Substitutions in a nanobody designed against a bacterial peptidase domain protein

The target was a bacterial Peptidase S24/S26A/S26B/S26C domain-containing protein: MSEGSCGNEPFALRVLGDSMSPEFEEGHIIIIDPDGRAVSGAYVLAQMNGEYIFRQLHIENDRYYLKPLNANYPTLEISGFSDIHGVIVQRAGRRRSERKHYD

The starting nanobody, numbered sequentially along its chain, was: EVQLLESGGGLVQPGGSLRLSCAASGFTLSDNDMGWVRQAPGKGPEWVSGIFQDGGFIQYADSVKGRFTISRDNSKNTLYLQMNSLRAEDTAVYYCARRGVDDNPGERSYRGQGTLVTVSS

This is the structural model for those sequences.
Amino acid sequence: MSEGSCGNEPFALRVLGDSMSPEFEEGHIIIIDPDGRAVSGAYVLAQMNGEYIFRQLHIENDRYYLKPLNANYPTLEISGFSDIHGVIVQRAGRRRSERKHYD
Amino acid sequence: EVQLLESGGGLVQPGGSLRLSCAASGFTLSDNDMGWVRQAPGKGPEWVSGIFQDGGFIQYADSVKGRFTISRDNSKNTLYLQMNSLRAEDTAVYYCARRGVDDNPGERSYRGQGTLVTVSS
Repeated sequence: MSEGSCGNEPFALRVLGDSMSPEFEEGHIIIIDPDGRAVSGAYVLAQMNGEYIFRQLHIENDRYYLKPLNANYPTLEISGFSDIHGVIVQRAGRRRSERKHYD
Repeated sequence: EVQLLESGGGLVQPGGSLRLSCAASGFTLSDNDMGWVRQAPGKGPEWVSGIFQDGGFIQYADSVKGRFTISRDNSKNTLYLQMNSLRAEDTAVYYCARRGVDDNPGERSYRGQGTLVTVSS
């Protein structure tokens, strides 16, 4: 029943907006590790209403927040780790110089 | 207006096969990253498979690797999911969707109404 683990392999998504600009620009490819350790300050993939967003995780006083890097977007509170689907471990762009590893 | 219409679901015995279709209108499939998501009763959405707009990168969830194949036909603007060796745990409503991470939930992501796949003796 729980022998296989769905989503354990890293996977890729394209950034479709600017909420994490300038670190992540639209068109960048992010690699998500579903088994990555979600700690405060990590970039995380979350799912809200069946759709993915990604933000910087902020944990304070046992409360969990999804912070954008672009100040024009709101910080969102989440219920905890259950809303987090993985940790961003790599960024790629059109040029090799845009490749970056996280942790 | 963007629309996605899933079809091809139904009742099938374990070990059987189904081919799901997703007809897209209002946008060009090959200009977008696309994928399949499923939602079993009482569970949250689960990523199944994705294909990048250029067709050069295809990914599957571990639970479906070797059994499911994503593909598309650009001339018909249609995405497919071939599902083989079906198991009871594959029972879910299957949705096709444009993939990516959005700035605001629900703003730029589309999915259709879904197609029900029931795998049962």

All structures and outcomes described here were computed, and none was measured.

The first mutant, R99Y with G106K, scored far below the starting design. In the binder's CDR3 loop, Arg99 had rested against target Leu13, and the Gly106 backbone had hydrogen-bonded to target Glu51. Replacing glycine may have restricted the loop, but the mutant could not be placed reliably on the target, so its contacts were unknown.

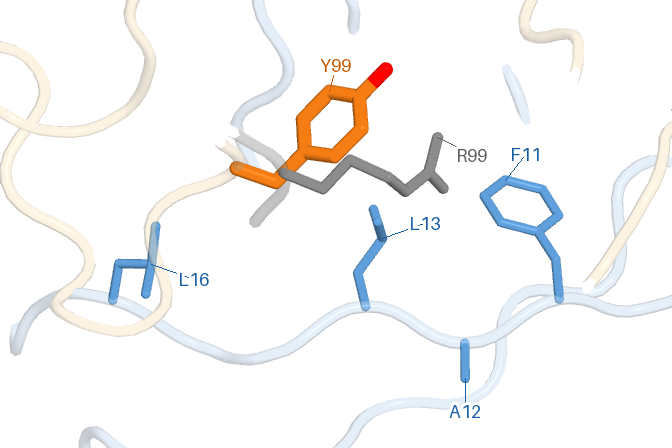
R99Y overlaid on the earlier pose, with the old side chain gray, the new one orange, and target Phe11, Ala12, Leu13 and Leu16 blue. Here and below, any dashes link polar atoms that lie close in one sampled model; the text counts only contacts that most of the models share.

N104D with R108F gave a large predicted loss. Binder Asn104 had only grazed target Glu51 and Tyr73, whereas Arg108 had hydrogen-bonded to the backbone of target Leu16. A phenylalanine side chain cannot make that bond, although no dependable structure emerged to show which substitution mattered.

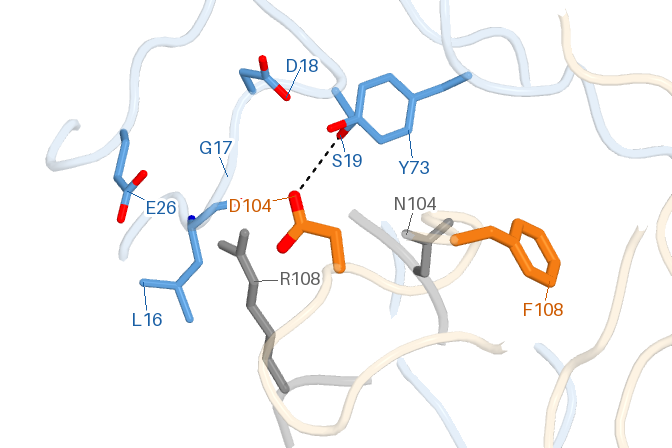
N104D and R108F near target Leu16 to Ser19, Glu26 and Tyr73.

Q59L with S109Y was predicted to be harmful, and its position on the target was uncertain. Gln59, in the binder's CDR2, had lain against target Phe11 and hydrogen-bonded to the backbone of target Ala12, while binder Ser109 had no consistent partner. Leucine offers a packing surface but lacks glutamine's hydrogen-bonding amide.

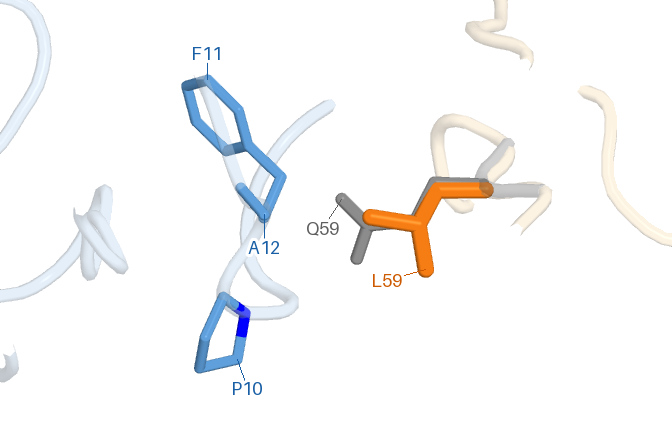
Q59L overlaid on the earlier pose beside target Pro10, Phe11 and Ala12.

At the same positions, Q59V with S109K scored far below the starting design. Short, branched and nonpolar, valine could neither replace the hydrogen bond to target Ala12 nor, perhaps, reach Phe11. Without a clear pose, the steeper loss could not be assigned to either valine or lysine.

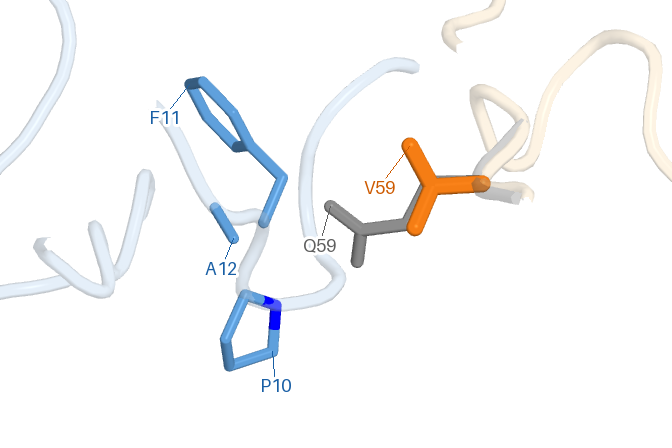
Q59V overlaid on the earlier pose beside target Pro10, Phe11 and Ala12.

D33W with S109N was predicted to diminish binding sharply. Asp33, in the binder's CDR1, had packed against target Arg14 and formed a salt bridge with it. The new complex was poorly defined, but exchanging that negative charge for a bulky neutral ring was a plausible cause.

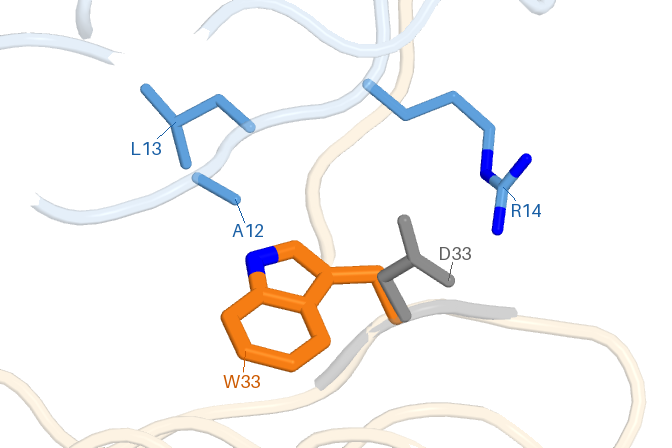
D33W overlaid on the earlier pose near target Ala12, Leu13 and Arg14.

Combining Q53D and G106Y produced a large predicted loss. Binder Gln53 had merely brushed target Arg14, and although aspartate might attract that arginine, no convincing arrangement was found. As with lysine earlier, tyrosine at binder position 106 may have disturbed the backbone bond to target Glu51.

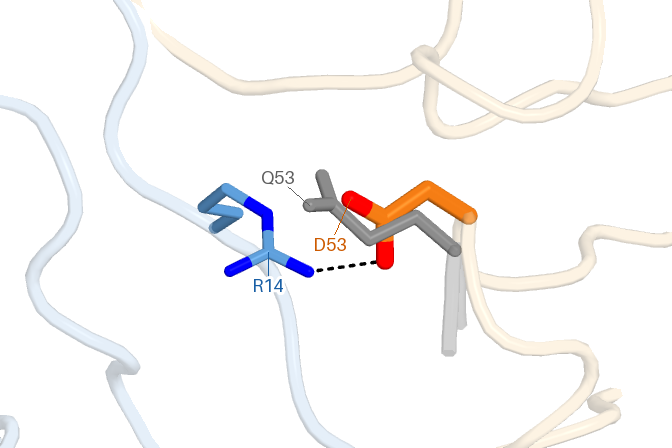
Q53D beside target Arg14.

The F52Y and D102G mutant scored below the starting design, with its contacts unresolved. Binder Phe52 had covered target Ala12 and Ile29, a nonpolar patch that may accommodate a hydroxyl poorly. Binder Asp102 had made only glancing contact with target Leu16, Tyr52 and Ile53, but glycine could have loosened CDR3.

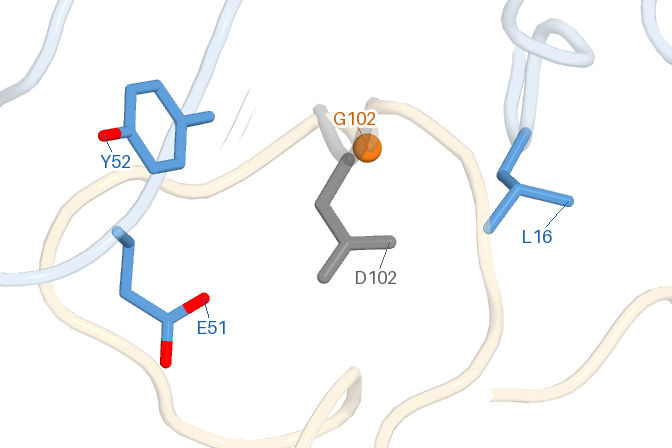
D102G near target Leu16, Glu51 and Tyr52.

Q59E with G106N was predicted to diminish binding. Glutamate resembles glutamine in shape, but its charged side chain cannot donate a hydrogen bond, which the backbone of target Ala12 may require. Binder Gly106 was lost too, and the uncertain pose left the two effects entangled.

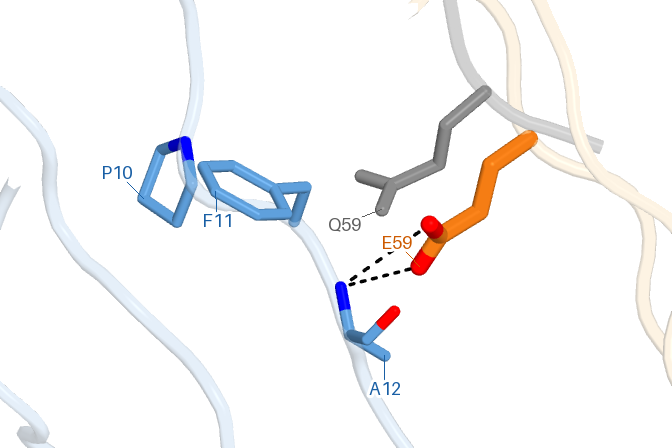
Q59E beside target Pro10, Phe11 and Ala12.

D33Y with D102I brought a predicted loss and no trustworthy structure. Tyrosine, like tryptophan, removed the charge that had paired with target Arg14. Isoleucine might have suited nearby target Leu16 and Ile53, but any such benefit was not enough to rescue the pair.

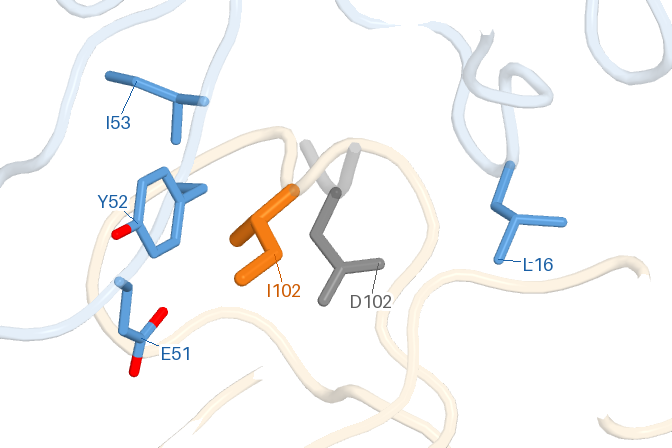
D102I near target Leu16, Glu51, Tyr52 and Ile53.

Pairing Q53D with G100W was predicted to be harmful. Binder Gly100 had sat in light contact with target Leu13, Arg14 and Leu16, so there may have been little room for tryptophan. The mutant's placement was too doubtful to confirm any crowding.

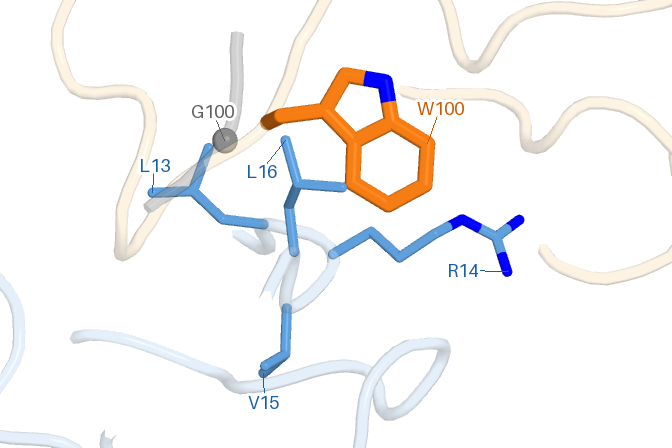
G100W beside target Leu13, Arg14, Val15 and Leu16.

Q53D with R99S scored below the starting design, without settling into a clear pose. Serine was probably too short to reproduce the packing of binder Arg99 against target Leu13. Because Q53D never appeared alone, its own effect remained unknown.

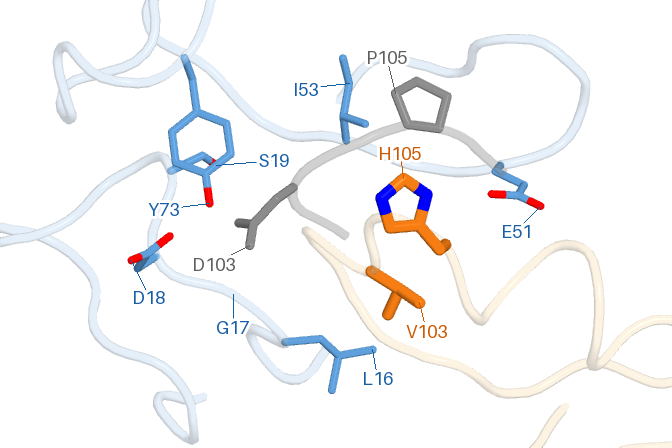
R99S near target Phe11, Ala12 and Leu13.

D103V with P105H was predicted to diminish binding. Binder Asp103 had nestled against target Gly17, Ser19 and Tyr73, with hydrogen bonds to Ser19, Tyr73 and the backbone of Asp18 and Ser19. Binder Pro105 had leaned on target Met48 and Ile53. The new contacts could not be established, but valine lacks a polar side chain and histidine gives up proline's rigidity.

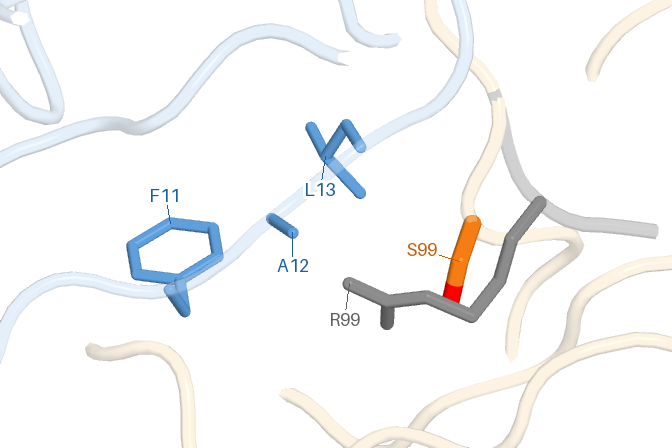
D103V and P105H overlaid on the earlier pose near target Gly17, Asp18, Ser19, Ile53 and Tyr73.

D33L with D103K gave a predicted loss and an ill-defined complex. Leucine could not keep the salt bridge to target Arg14. Lysine removed a possible repulsion between binder Asp103 and target Asp18, but it could not accept hydrogen bonds as aspartate does.

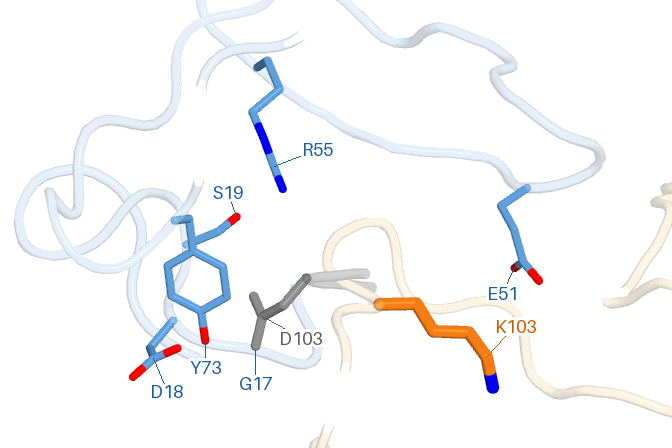
D103K near target Gly17, Asp18, Ser19, Glu51, Arg55 and Tyr73.

F52W with P105Y scored below the starting design. Both substitutions put larger rings where the binder already met nonpolar target residues, Ala12 and Ile29 for the first and Met48 and Ile53 for the second. Overfilling was a possible explanation, though no reliable pose supported it.

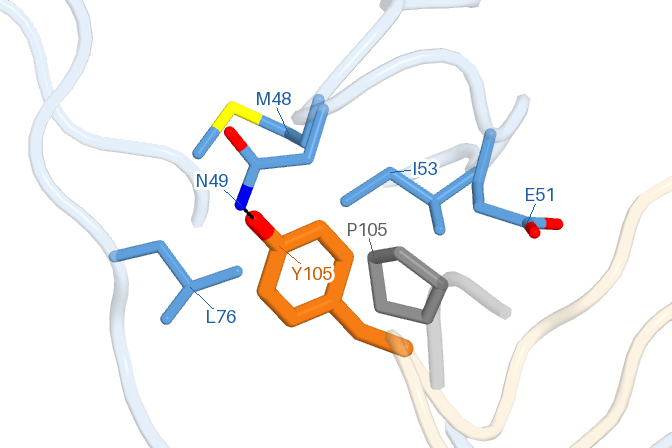
P105Y near target Met48, Asn49, Glu51, Ile53 and Leu76.

F57N with N104P produced a large predicted gain and became the best design so far, with both substitutions carried forward. Their own contacts did not explain the result. Binder Phe57 had packed against target Ala12, which Asn57 only skimmed, and Pro104 had no steady partner where Asn104 had grazed target Glu51 and Tyr73.

The binder shifted, however. Its Asp103 gave up packing against target Gly17 and bonding to the backbone of target Asp18, but also escaped that residue's like charge. Proline restricts the backbone and may have favored a better-fitting CDR3 shape, although neither substitution was tested alone.

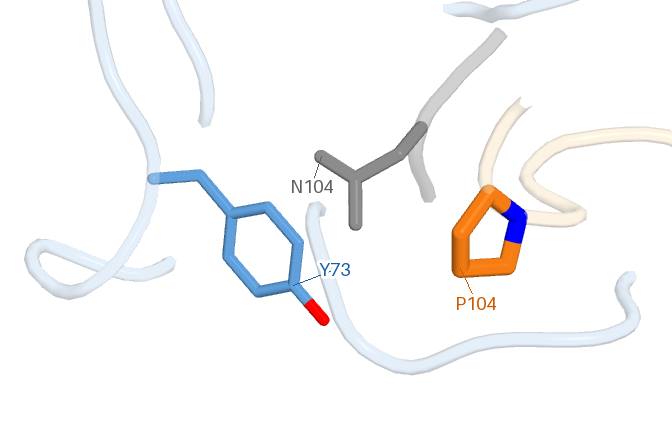
N104P near target Tyr73.

On this new background, D33K with R98G was predicted to be very harmful, and the binder could no longer be placed with confidence. Lysine put a positive charge where aspartate had paired with target Arg14, probably turning attraction into repulsion. Binder Arg98 had scarcely reached target Leu16, but it may have supported the base of CDR3.

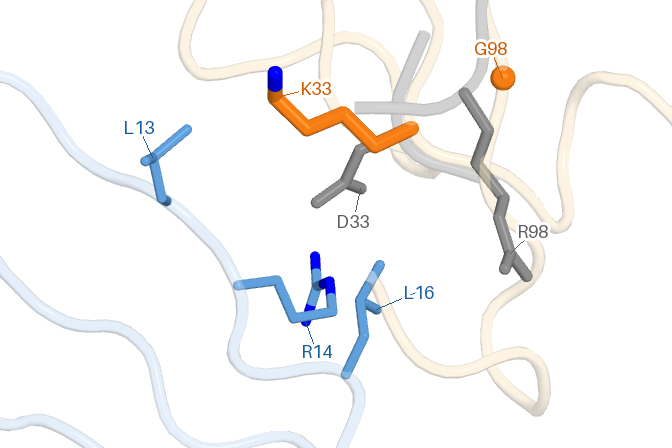
D33K and R98G overlaid on the earlier pose near target Leu13, Arg14 and Leu16.

D103W with S109R was predicted to boost binding, and both substitutions joined the best design so far. Binder Asp103 had by now come to rest against target Leu16, and Trp103 kept that contact with a ring better suited to a nonpolar neighbor. Binder Arg109 lightly touched the oppositely charged target Glu51, whereas serine had had no regular partner.

The pose moved again, bringing binder Pro104 against target Leu16 and Gly17. Target Tyr52 lost its packing with binder Trp47 and its backbone hydrogen bond with binder Asp102. Either substitution could have driven the gain. The earlier losses with valine and lysine at position 103 involved different accompanying substitutions and a pose in which aspartate had polar partners.

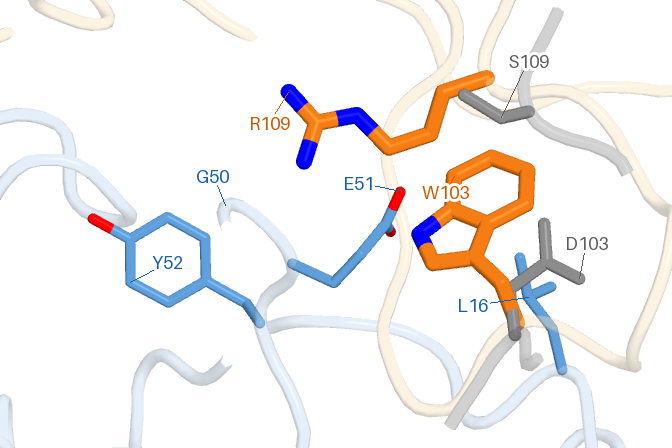
D103W and S109R near target Leu16, Gly50, Glu51 and Tyr52.

F52R with G100V scored far below the best design so far and yielded no credible pose. Arginine brought a charge to the position facing nonpolar target Ala12 and Ile29. Valine, like tryptophan before it, may have crowded the space between binder position 100 and target Leu13, Arg14 and Leu16.

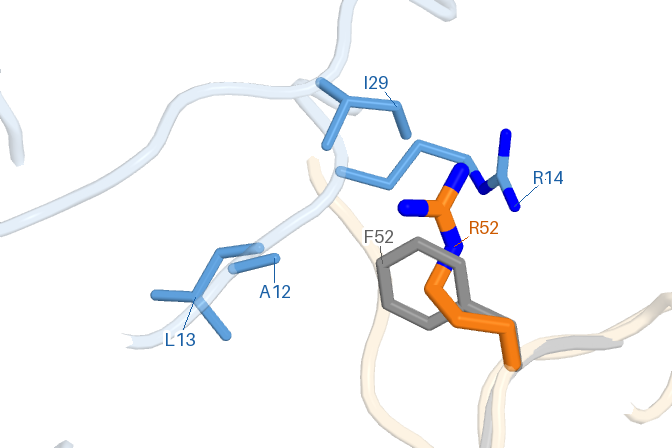
F52R overlaid on the earlier pose near target Ala12, Leu13, Arg14 and Ile29.

Q53V with V101Y led to a large predicted loss. Binder Gln53 had by this stage packed against target Arg14. Binder Val101 had fitted among target Leu13, Val15, Ile30 and Phe54, its backbone hydrogen-bonded to those of target Arg14 and Leu16. Tyrosine may have been too large to preserve that pairing, though its contacts remained uncertain.

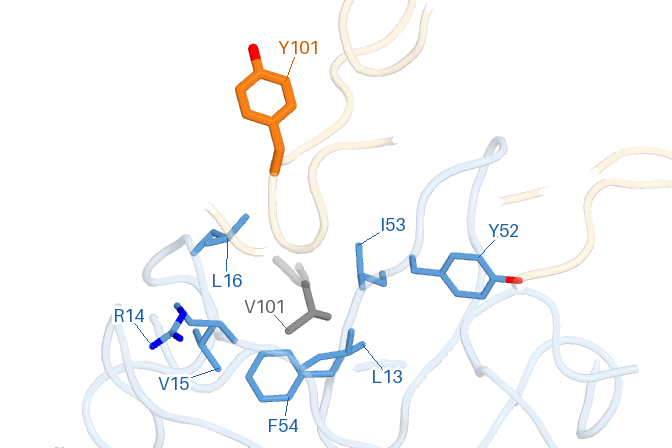
V101Y overlaid on the earlier pose near target Leu13 to Leu16 and Tyr52 to Phe54.

The best design overall carried F57N, D103W, N104P and S109R, scored far above the start and had a confidently predicted interface: EVQLLESGGGLVQPGGSLRLSCAASGFTLSDNDMGWVRQAPGKGPEWVSGIFQDGGNIQYADSVKGRFTISRDNSKNTLYLQMNSLRAEDTAVYYCARRGVDWPPGERRYRGQGTLVTVSS

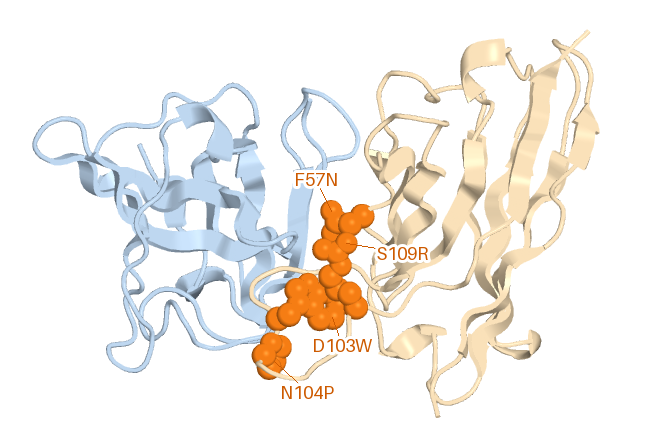
The final complex, with the target pale blue, the binder pale orange and the side chains that differ from the start as orange spheres.

The predictions favored a binder that followed the target strand from Phe11 to Val15 and the loop beyond it. At the center, binder Val101 paired its backbone with the target's and supplied a compact nonpolar side chain. Around it, the preferred binder had an acid at position 33 for target Arg14, phenylalanine at 52 for target Ala12 and Ile29, glutamine at 59 for target Phe11 and the Ala12 backbone, and a long arginine at 99 against target Leu13. Framework Lys65 added a salt bridge to target Glu9, and the backbones of binder Ala61 and Asp62 bonded to that of target Cys6.

At the target loop, the predictions favored polar binder Asp102, hydrogen-bonded along target Gly17 to Ser19, followed by the rings of Trp103 and Pro104 against target Leu16. Those rings arrived together with Arg109 and Asn57, respectively, so their individual worth was unresolved. With the same caution about paired substitutions, the predictions argued against removing the binder's negative charge at 33, replacing Gln59 or Arg99, adding bulk or charge at 52, enlarging Val101, or giving side chains to Gly100 and Gly106.